Researcher: An arginine sits near a histidine on a strand of our target, a DUF4102 domain-containing protein from a Gammaproteobacteria bacterium. The binder is a nanobody, numbered sequentially rather than by an antibody scheme.

Target: MPRLKLRQDIVRTVPYRGPGGKAQCVYWDESLESFGLRVHPSGRRVYVCAYRINRRKRLATLGRADALTLDQARKKAMTYLAKAANQEDPQNKVDAHRELEGDRRTL

Starting nanobody: DVQLQESGGGLVQAGGSLRLSCAASGSSLDDYSVGWWRQAPGKEREFVARIEPGLGPDLADSVKGRFTISIDSAENTLALQMNRLKPEDTAVYYCFAEDYDDYWGQGTQVTVSS

Computed backbone of the complex, before any changes:
């Protein structure tokens, strides 16, 4: 799995290198572990974050690379990783709602 | 883990339509990047369409305007509506779900006759 020091100029240019099968093409960031850029065969590029919750490895889509800056995506990844460390699934809408109404951490 | 089962394949004349369905069990499709790949004889698998959580559909250029992808969350099924079919759409169509690990269906044959 390739690892790169992701930069804004590289994000736009790194190729899709998956075979015709289902090998995901993710370029993992050297600066933030578990954060990466997924390049789709269509050319669409999305930022992703890998985390573990309930003994299951997950890969969250953070947003499109044409809608988030690299810096915004890293910050979002850090939020996801912090929630996962607290045993909250960052993709669970109930957990996100609880953050807005009151922090589950205070219990 | 998710288990995937395709249905709806068959033989159709060029210009016709076909709707593929992919039933999921074990986990909600809403948790995955889901979609379709296809493989014609002697060729590598080719991306067709995908839906990612929180993003709009992503379709291959060769099928844009002809194919539509959708999820029915209540039934936990993924669908591919294929319109204006061409002989070059002939392939085995595979449903997929991506998370950290990849999950695949068994495939369903679509044959488009001239």
């Amino acid at each position: 799995m390739p690892r790169l020091k992701l930069r804004q100029d590289i994000v736009r240019t790194v190729p899709y290198r998956g075979p015709g099968g289902k090998a995901q093409c993710v370029y993992w960031d050297e600066s933030l572990e578990s954060f990466g850029l997924r390049v789709h065969p269509s050319g669409r590029r999305v930022y992703v974050c890998a985390y573990r919750i309930n003994r299951r490895k997950r890969l969250a889509t953070l947003g499109r690379a044409d809608a988030l800056t690299l810096d915004q995506a890293r910050k979002k990844a850090m939020t996801y990783l912090a929630k996962a460390a607290n045993q909250e699934d960052p993709q669970n809408k109930v957990d996100a709602h609880r953050e807005l109404e009151g922090d589950r951490r205070t219990l | 883990d998710v288990q995937l089962q395709e249905s709806g394949g068959g033989l159709v004349q060029a210009g016709g339509s076909l709707r593929l369905s992919c039933a999921a069990s074990g986990s909600s499709l809403d948790d995955y990047s889901v979609g379709w790949w296809r493989q014609a004889p002697g060729k590598e698998r080719e991306f067709v369409a995908r839906i990612e959580p929180g993003l709009g559909p992503d379709l291959a250029d060769s099928v844009k305007g002809r194919f539509t992808i959708s999820i029915d969350s209540a039934e936990n099924t993924l669908a591919l509506q294929m319109n204006r079919l061409k002989p070059e759409d002939t392939a085995v169509y595979y449903c997929f779900a991506e998370d950290y690990d990849d999950y695949w269906g068994q495939g369903t044959q679509v044959t488009v006759s001239s």

Modeller: Those are target R38 and H40. Every structure and outcome here is computed, with no binding measurements behind it.

Researcher: Binder Y32 in CDR1 hydrogen-bonds to target R56, and S33 grazes target R38. Do Y32L and S33F tend to improve or spoil binding?

Modeller: They are predicted to spoil it badly, leaving no reliable pose. Leucine cannot make that hydrogen bond, and phenylalanine may crowd the interface.

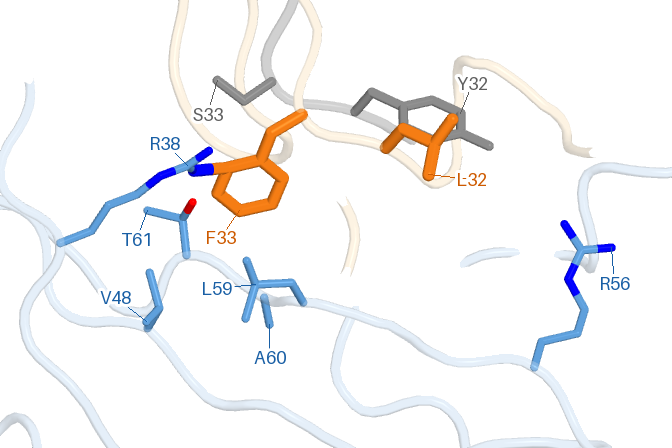
Y32L and S33F near target R38 and R56, with old side chains gray, new ones orange and target residues blue. The close-ups each come from a single predicted structure, whose polar contacts are dashed; the discussion ignores those that don't recur across predictions.

Researcher: In CDR2, R50 packs against and hydrogen-bonds to target H40, while L59 brushes target S42. Is R50E with L59F worth synthesizing for tighter binding?

Modeller: No, predicted binding is worse. E50 bonds to target H40 and forms a salt bridge with R38, but F59 finds no steady partner. CDR3 loses hydrogen bonds to target Q24 and L59, which may outweigh the new bridge.

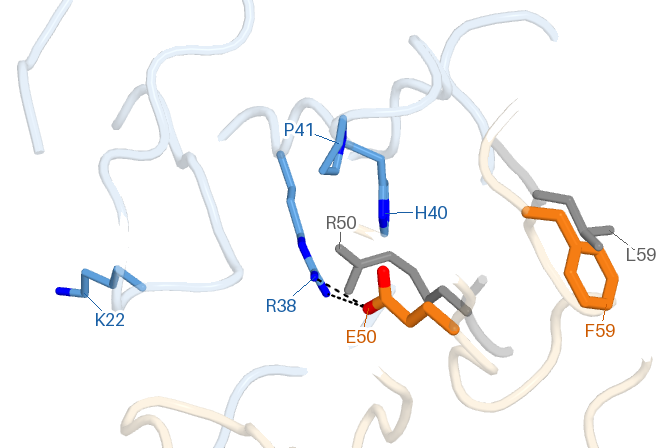
R50E and L59F near target R38, H40 and P41.

Researcher: CDR2's D58 bonds to target S42 and pairs with R44. CDR3's D99 engages target Q24, R56, R58 and L59. Are D58F and D99T likely to be harmful?

Modeller: Yes, very harmful in the model, with no dependable pose. Removing two carboxylates that face arginines is the likely cause.

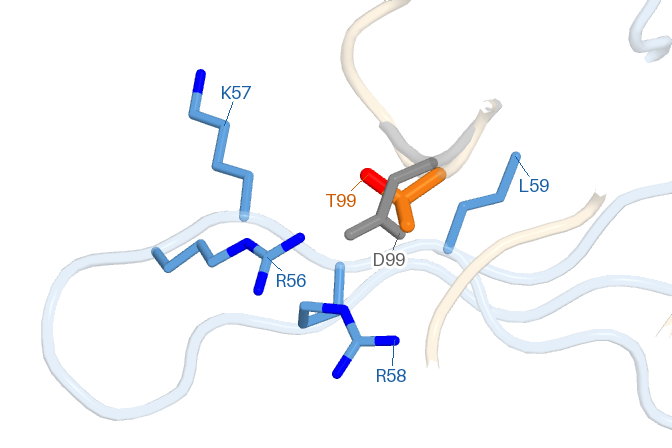
D99T laid onto the parent's pose, beside target R56, R58 and L59.

Researcher: Binder S33 and L59 only skim target R38 and S42, respectively. Do S33Y and L59F help or hurt?

Modeller: They are expected to hurt greatly, and the placement becomes uncertain. F59 allowed a pose earlier, so I suspect a large ring fits poorly at 33.

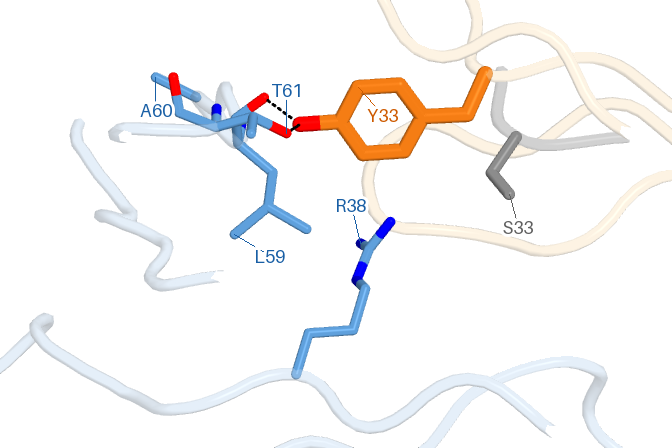
S33Y near target R38, L59 and T61.

Researcher: CDR2's E52 pairs with target R38 and contacts H40, V46 and T61. CDR3's Y100 lies against target A50, K57 and R58. Is E52F with Y100G worth making?

Modeller: No, predicted binding is far worse, without a credible pose. A salt bridge and a broad packing surface go together, so I cannot divide the blame.

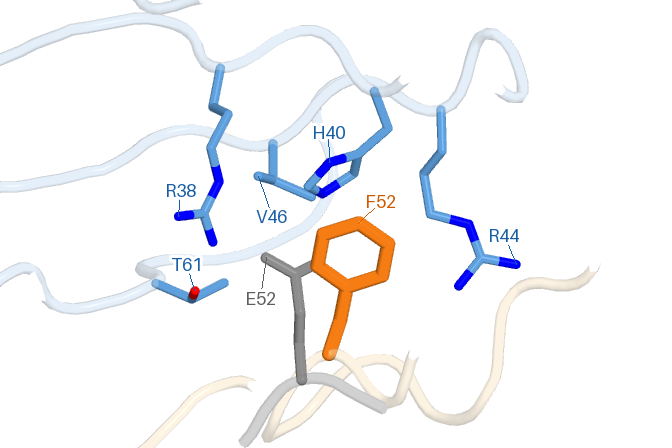
E52F laid onto the parent's pose, among target R38, H40 and T61.

Researcher: CDR2's G56 bonds to target R44 through its backbone. Is G56S harmful alongside Y100P, which replaces the ring against target K57 and R58?

Modeller: Yes, probably severely, as no convincing complex emerges. Proline removes the aromatic surface and constrains the backbone, which may distort CDR3. Serine's share is unknown.

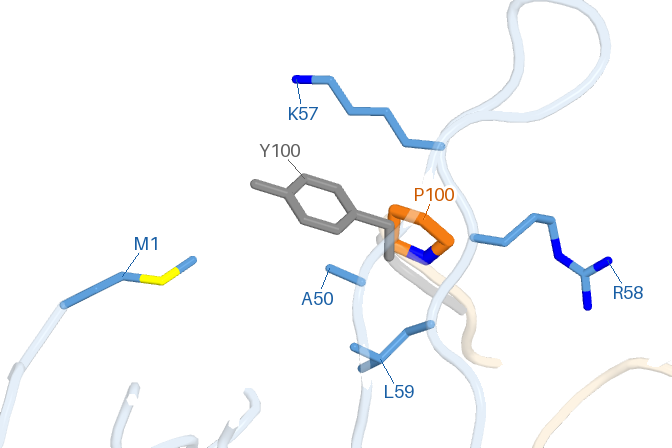
Y100P laid onto the parent's pose, near target A50, K57 and R58.

Researcher: Do R50Y and Y100G, changing residues against target H40 and target K57 and R58 respectively, improve or spoil binding?

Modeller: They are predicted to spoil it. Y50 still packs on target H40, but G100 makes only glancing contact. The pose shifts, and CDR1 loses its bonds to target R56 and R58. The ring at 100 may help hold the binder in register.

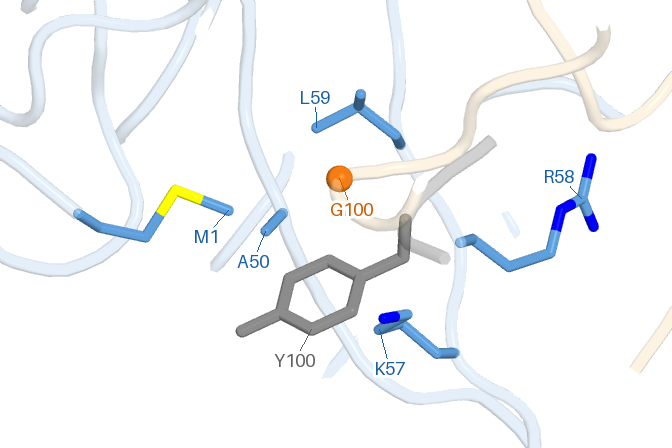
Y100G near target M1, K57, R58 and L59.

Researcher: CDR1's D30 has no steady partner, while E52 reaches target R38, H40, V46 and T61. Is D30S with E52D worth synthesizing?

Modeller: Yes, predicted binding improves, and this becomes the parent. S30 remains free, and D52 keeps the bridge to target R38. Binder L55 now packs on target V46, and binder D58 bonds to target H40 as binder R50 lets that bond go. The shorter acid may let CDR2 settle better, though neither mutation is isolated.

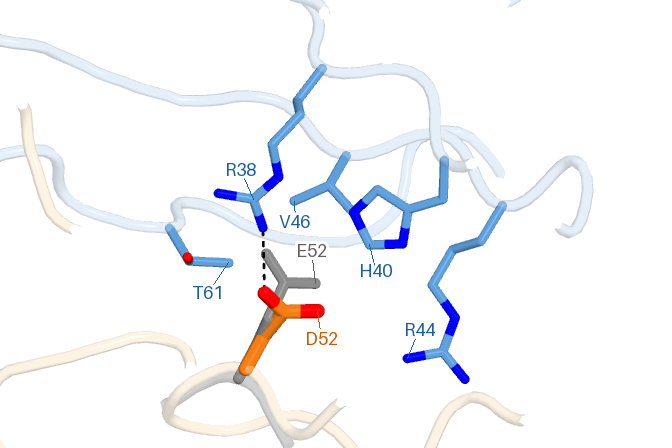
E52D among target R38, H40, V46 and T61.

Researcher: Binder D58 now contacts target H40, S42 and R44. CDR3's E98 pairs with target R38 and packs on Q24. Are D58Y and E98D harmful?

Modeller: Yes, the predicted loss is large, with no trustworthy pose. Tyrosine may be too bulky for that polar site, and the shorter acid may reach differently.

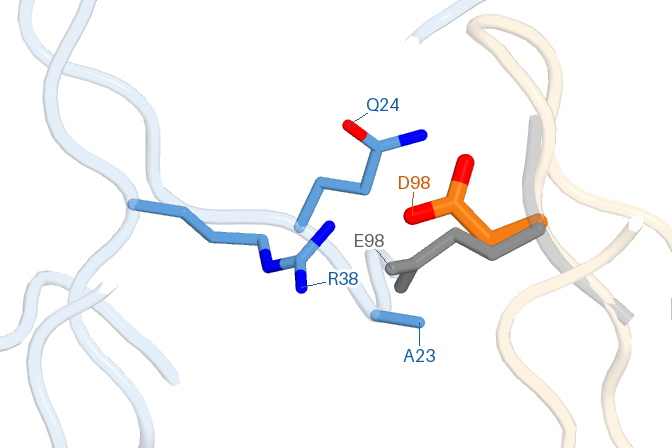
E98D laid onto the parent's pose, near target Q24 and R38.

Researcher: CDR2's L55 rests on target V46, T61 and R64. Does L55S help or hurt when D58Y replaces the acid facing target H40 and S42?

Modeller: The pair is expected to hurt badly, and the binder has no clear placement. Serine gives up hydrophobic surface, but Y58 is again a suspect.

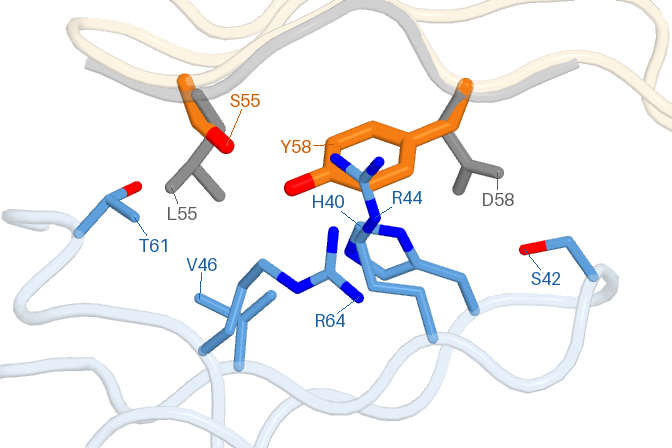
L55S and D58Y laid onto the parent's pose, near target H40, R44 and V46.

Researcher: Binder D52 pairs with target R38, and CDR3's D102 lightly touches target K22, A23 and Q24. Is D52G with D102A worth making?

Modeller: No, modelled binding is far worse and the pose unresolved. Losing the bridge seems the likelier cause, though both acids disappear.

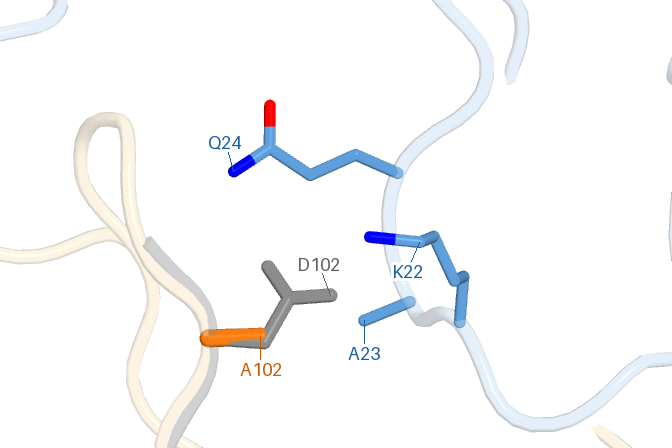
D102A laid onto the parent's pose, near target K22, A23 and Q24.

Researcher: Binder S33 grazes target R38 and T61, and binder D58 bonds to target H40 and S42. Are S33G and D58W harmful?

Modeller: Yes, very much so in the prediction, again without a reliable pose. Every candidate with an aromatic at 58 behaves this way, suggesting a poor fit, although each carries a second mutation.

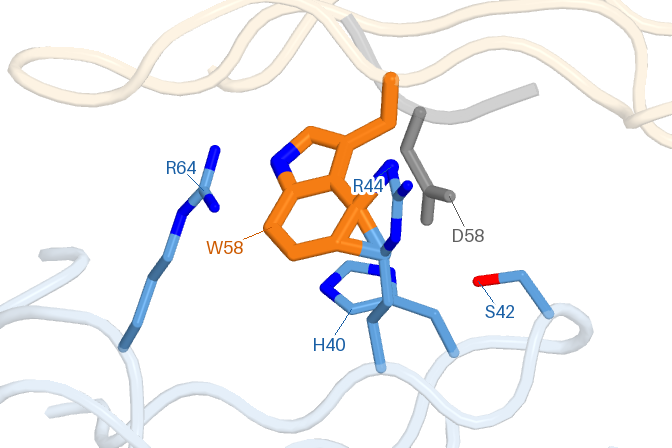
D58W near target H40, S42 and R44.

Researcher: Binder G56 offers target R44 only backbone, while binder E98 contacts target R38 and Q24. Do G56D and E98G improve or spoil binding?

Modeller: They are predicted to improve it, giving a new parent. D56 keeps the backbone bond and adds salt bridges to target R44 and R64. G98 gives up its bridge, but binder R50 now packs on target R38 and bonds to the A23 backbone, while framework W37 packs on A23. Added charge pairing and freed space could both contribute.

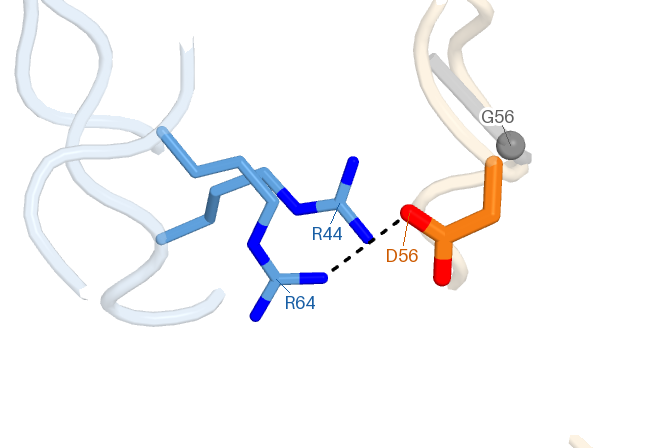
G56D beside target R44 and R64.

Researcher: Binder R50 thus touches target A23, R38 and H40, while G98 skims target Q24. Is R50H with G98T worth synthesizing?

Modeller: No, predicted binding is worse. T98 bonds to target Q24, but H50 retains only the H40 packing, and CDR2 loses contacts with target V46 and T61. Arginine's reach may matter despite the like charge nearby.

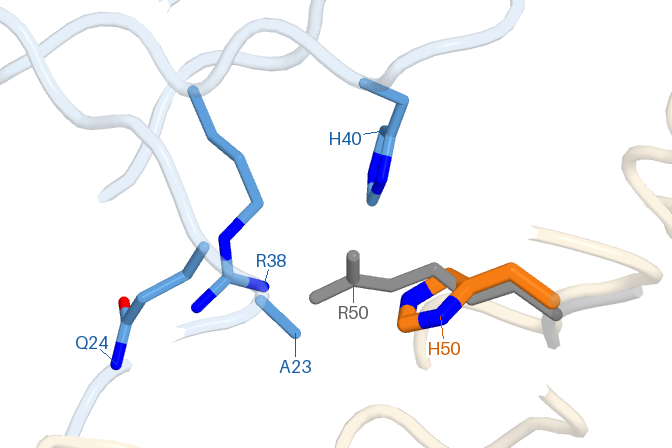
R50H near target A23, R38 and H40.

Researcher: CDR2's P53 brushes target T61, and D56 pairs with target R44 and R64. Are P53V and D56G harmful?

Modeller: Yes, likely harmful in the model. V53 has no steady contact, G56 keeps only the backbone bond, and binder D31 replaces D99 in pairing with target R58. This supports an acid at 56, though losing proline may also loosen the loop.

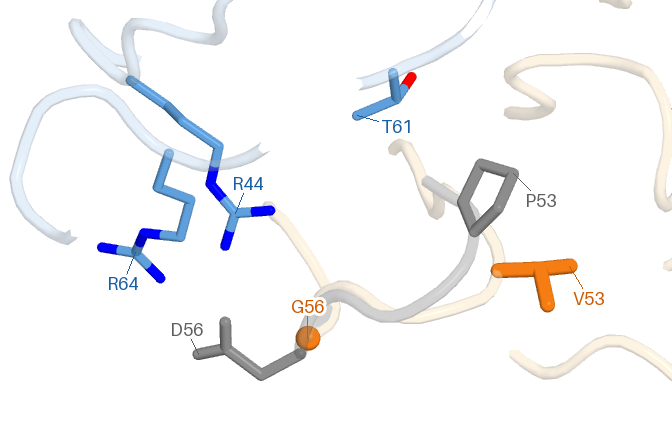
P53V and D56G near target R44, T61 and R64.

Researcher: In this parent, CDR1's D31 just reaches target R58 and Q91, and Y32 grazes target R56. Do D31G and Y32W help or hurt?

Modeller: They seem to do neither in the prediction, so the parent stays. Both new residues touch the target only lightly, suggesting these positions now contribute little.

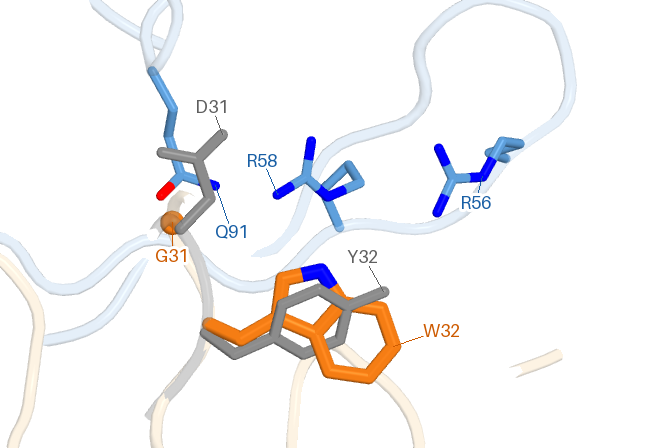
D31G and Y32W near target R56, R58 and Q91.

Researcher: Binder D58 contacts target H40, S42 and R44, and binder D102 bonds to target Q24. Is D58E with D102E worth making?

Modeller: Probably not, as predicted binding looks unchanged. E58 keeps its hydrogen bonds and pairs with target R44, while E102 packs along target K22 to Q24. Binder R50 loses its A23 bond and R38 packing, perhaps cancelling those gains.

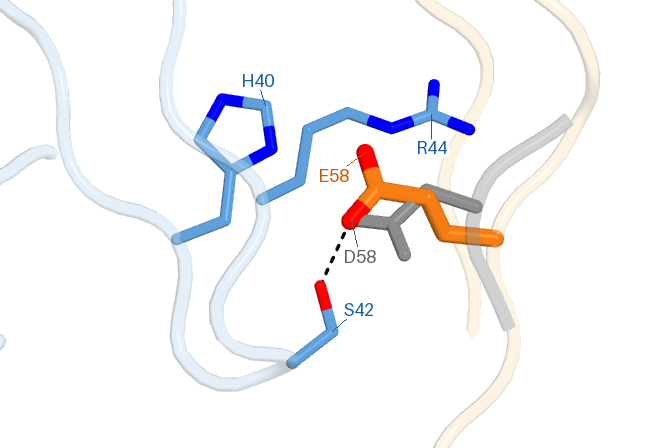
D58E beside target H40, S42 and R44.

Researcher: Which design is best overall?

Modeller: The parent carrying D30S, E52D, G56D and E98G. It is predicted to bind far better than the start, with a confidently modelled interface.

Final nanobody: DVQLQESGGGLVQAGGSLRLSCAASGSSLSDYSVGWWRQAPGKEREFVARIDPGLDPDLADSVKGRFTISIDSAENTLALQMNRLKPEDTAVYYCFAGDYDDYWGQGTQVTVSS

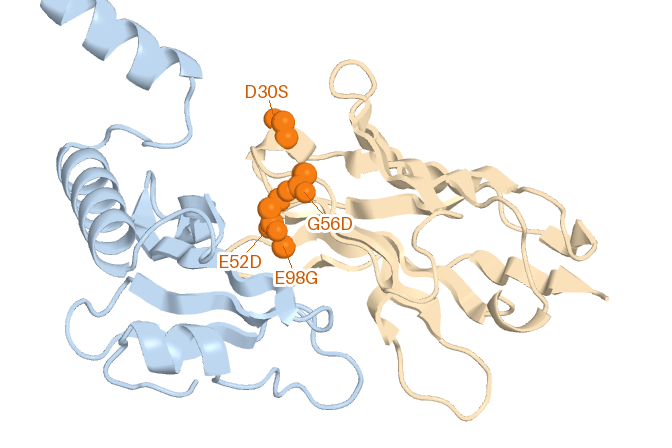
The final complex, with the target pale blue, the binder pale orange and side chains that differ from the start as orange spheres.

Researcher: What does this target want from a binder?

Modeller: The predictions favor acids facing its arginines: binder D52 at target R38, D56 between target R44 and R64, and D99 at target R58. Binder position 58 suits aspartate or glutamate, bonding to target H40 and S42. They also favor packing from binder L55 on target V46 and Y100 along target K57 and R58, with long R50 and small G98 near target A23 and Q24.

Since the mutations come in pairs, individual preferences remain inferences. The predictions argue against aromatics at binder positions 33, 52 and 58, stripping the ring from 100, and removing the acids that meet the target's arginines at 52, 56 and 99.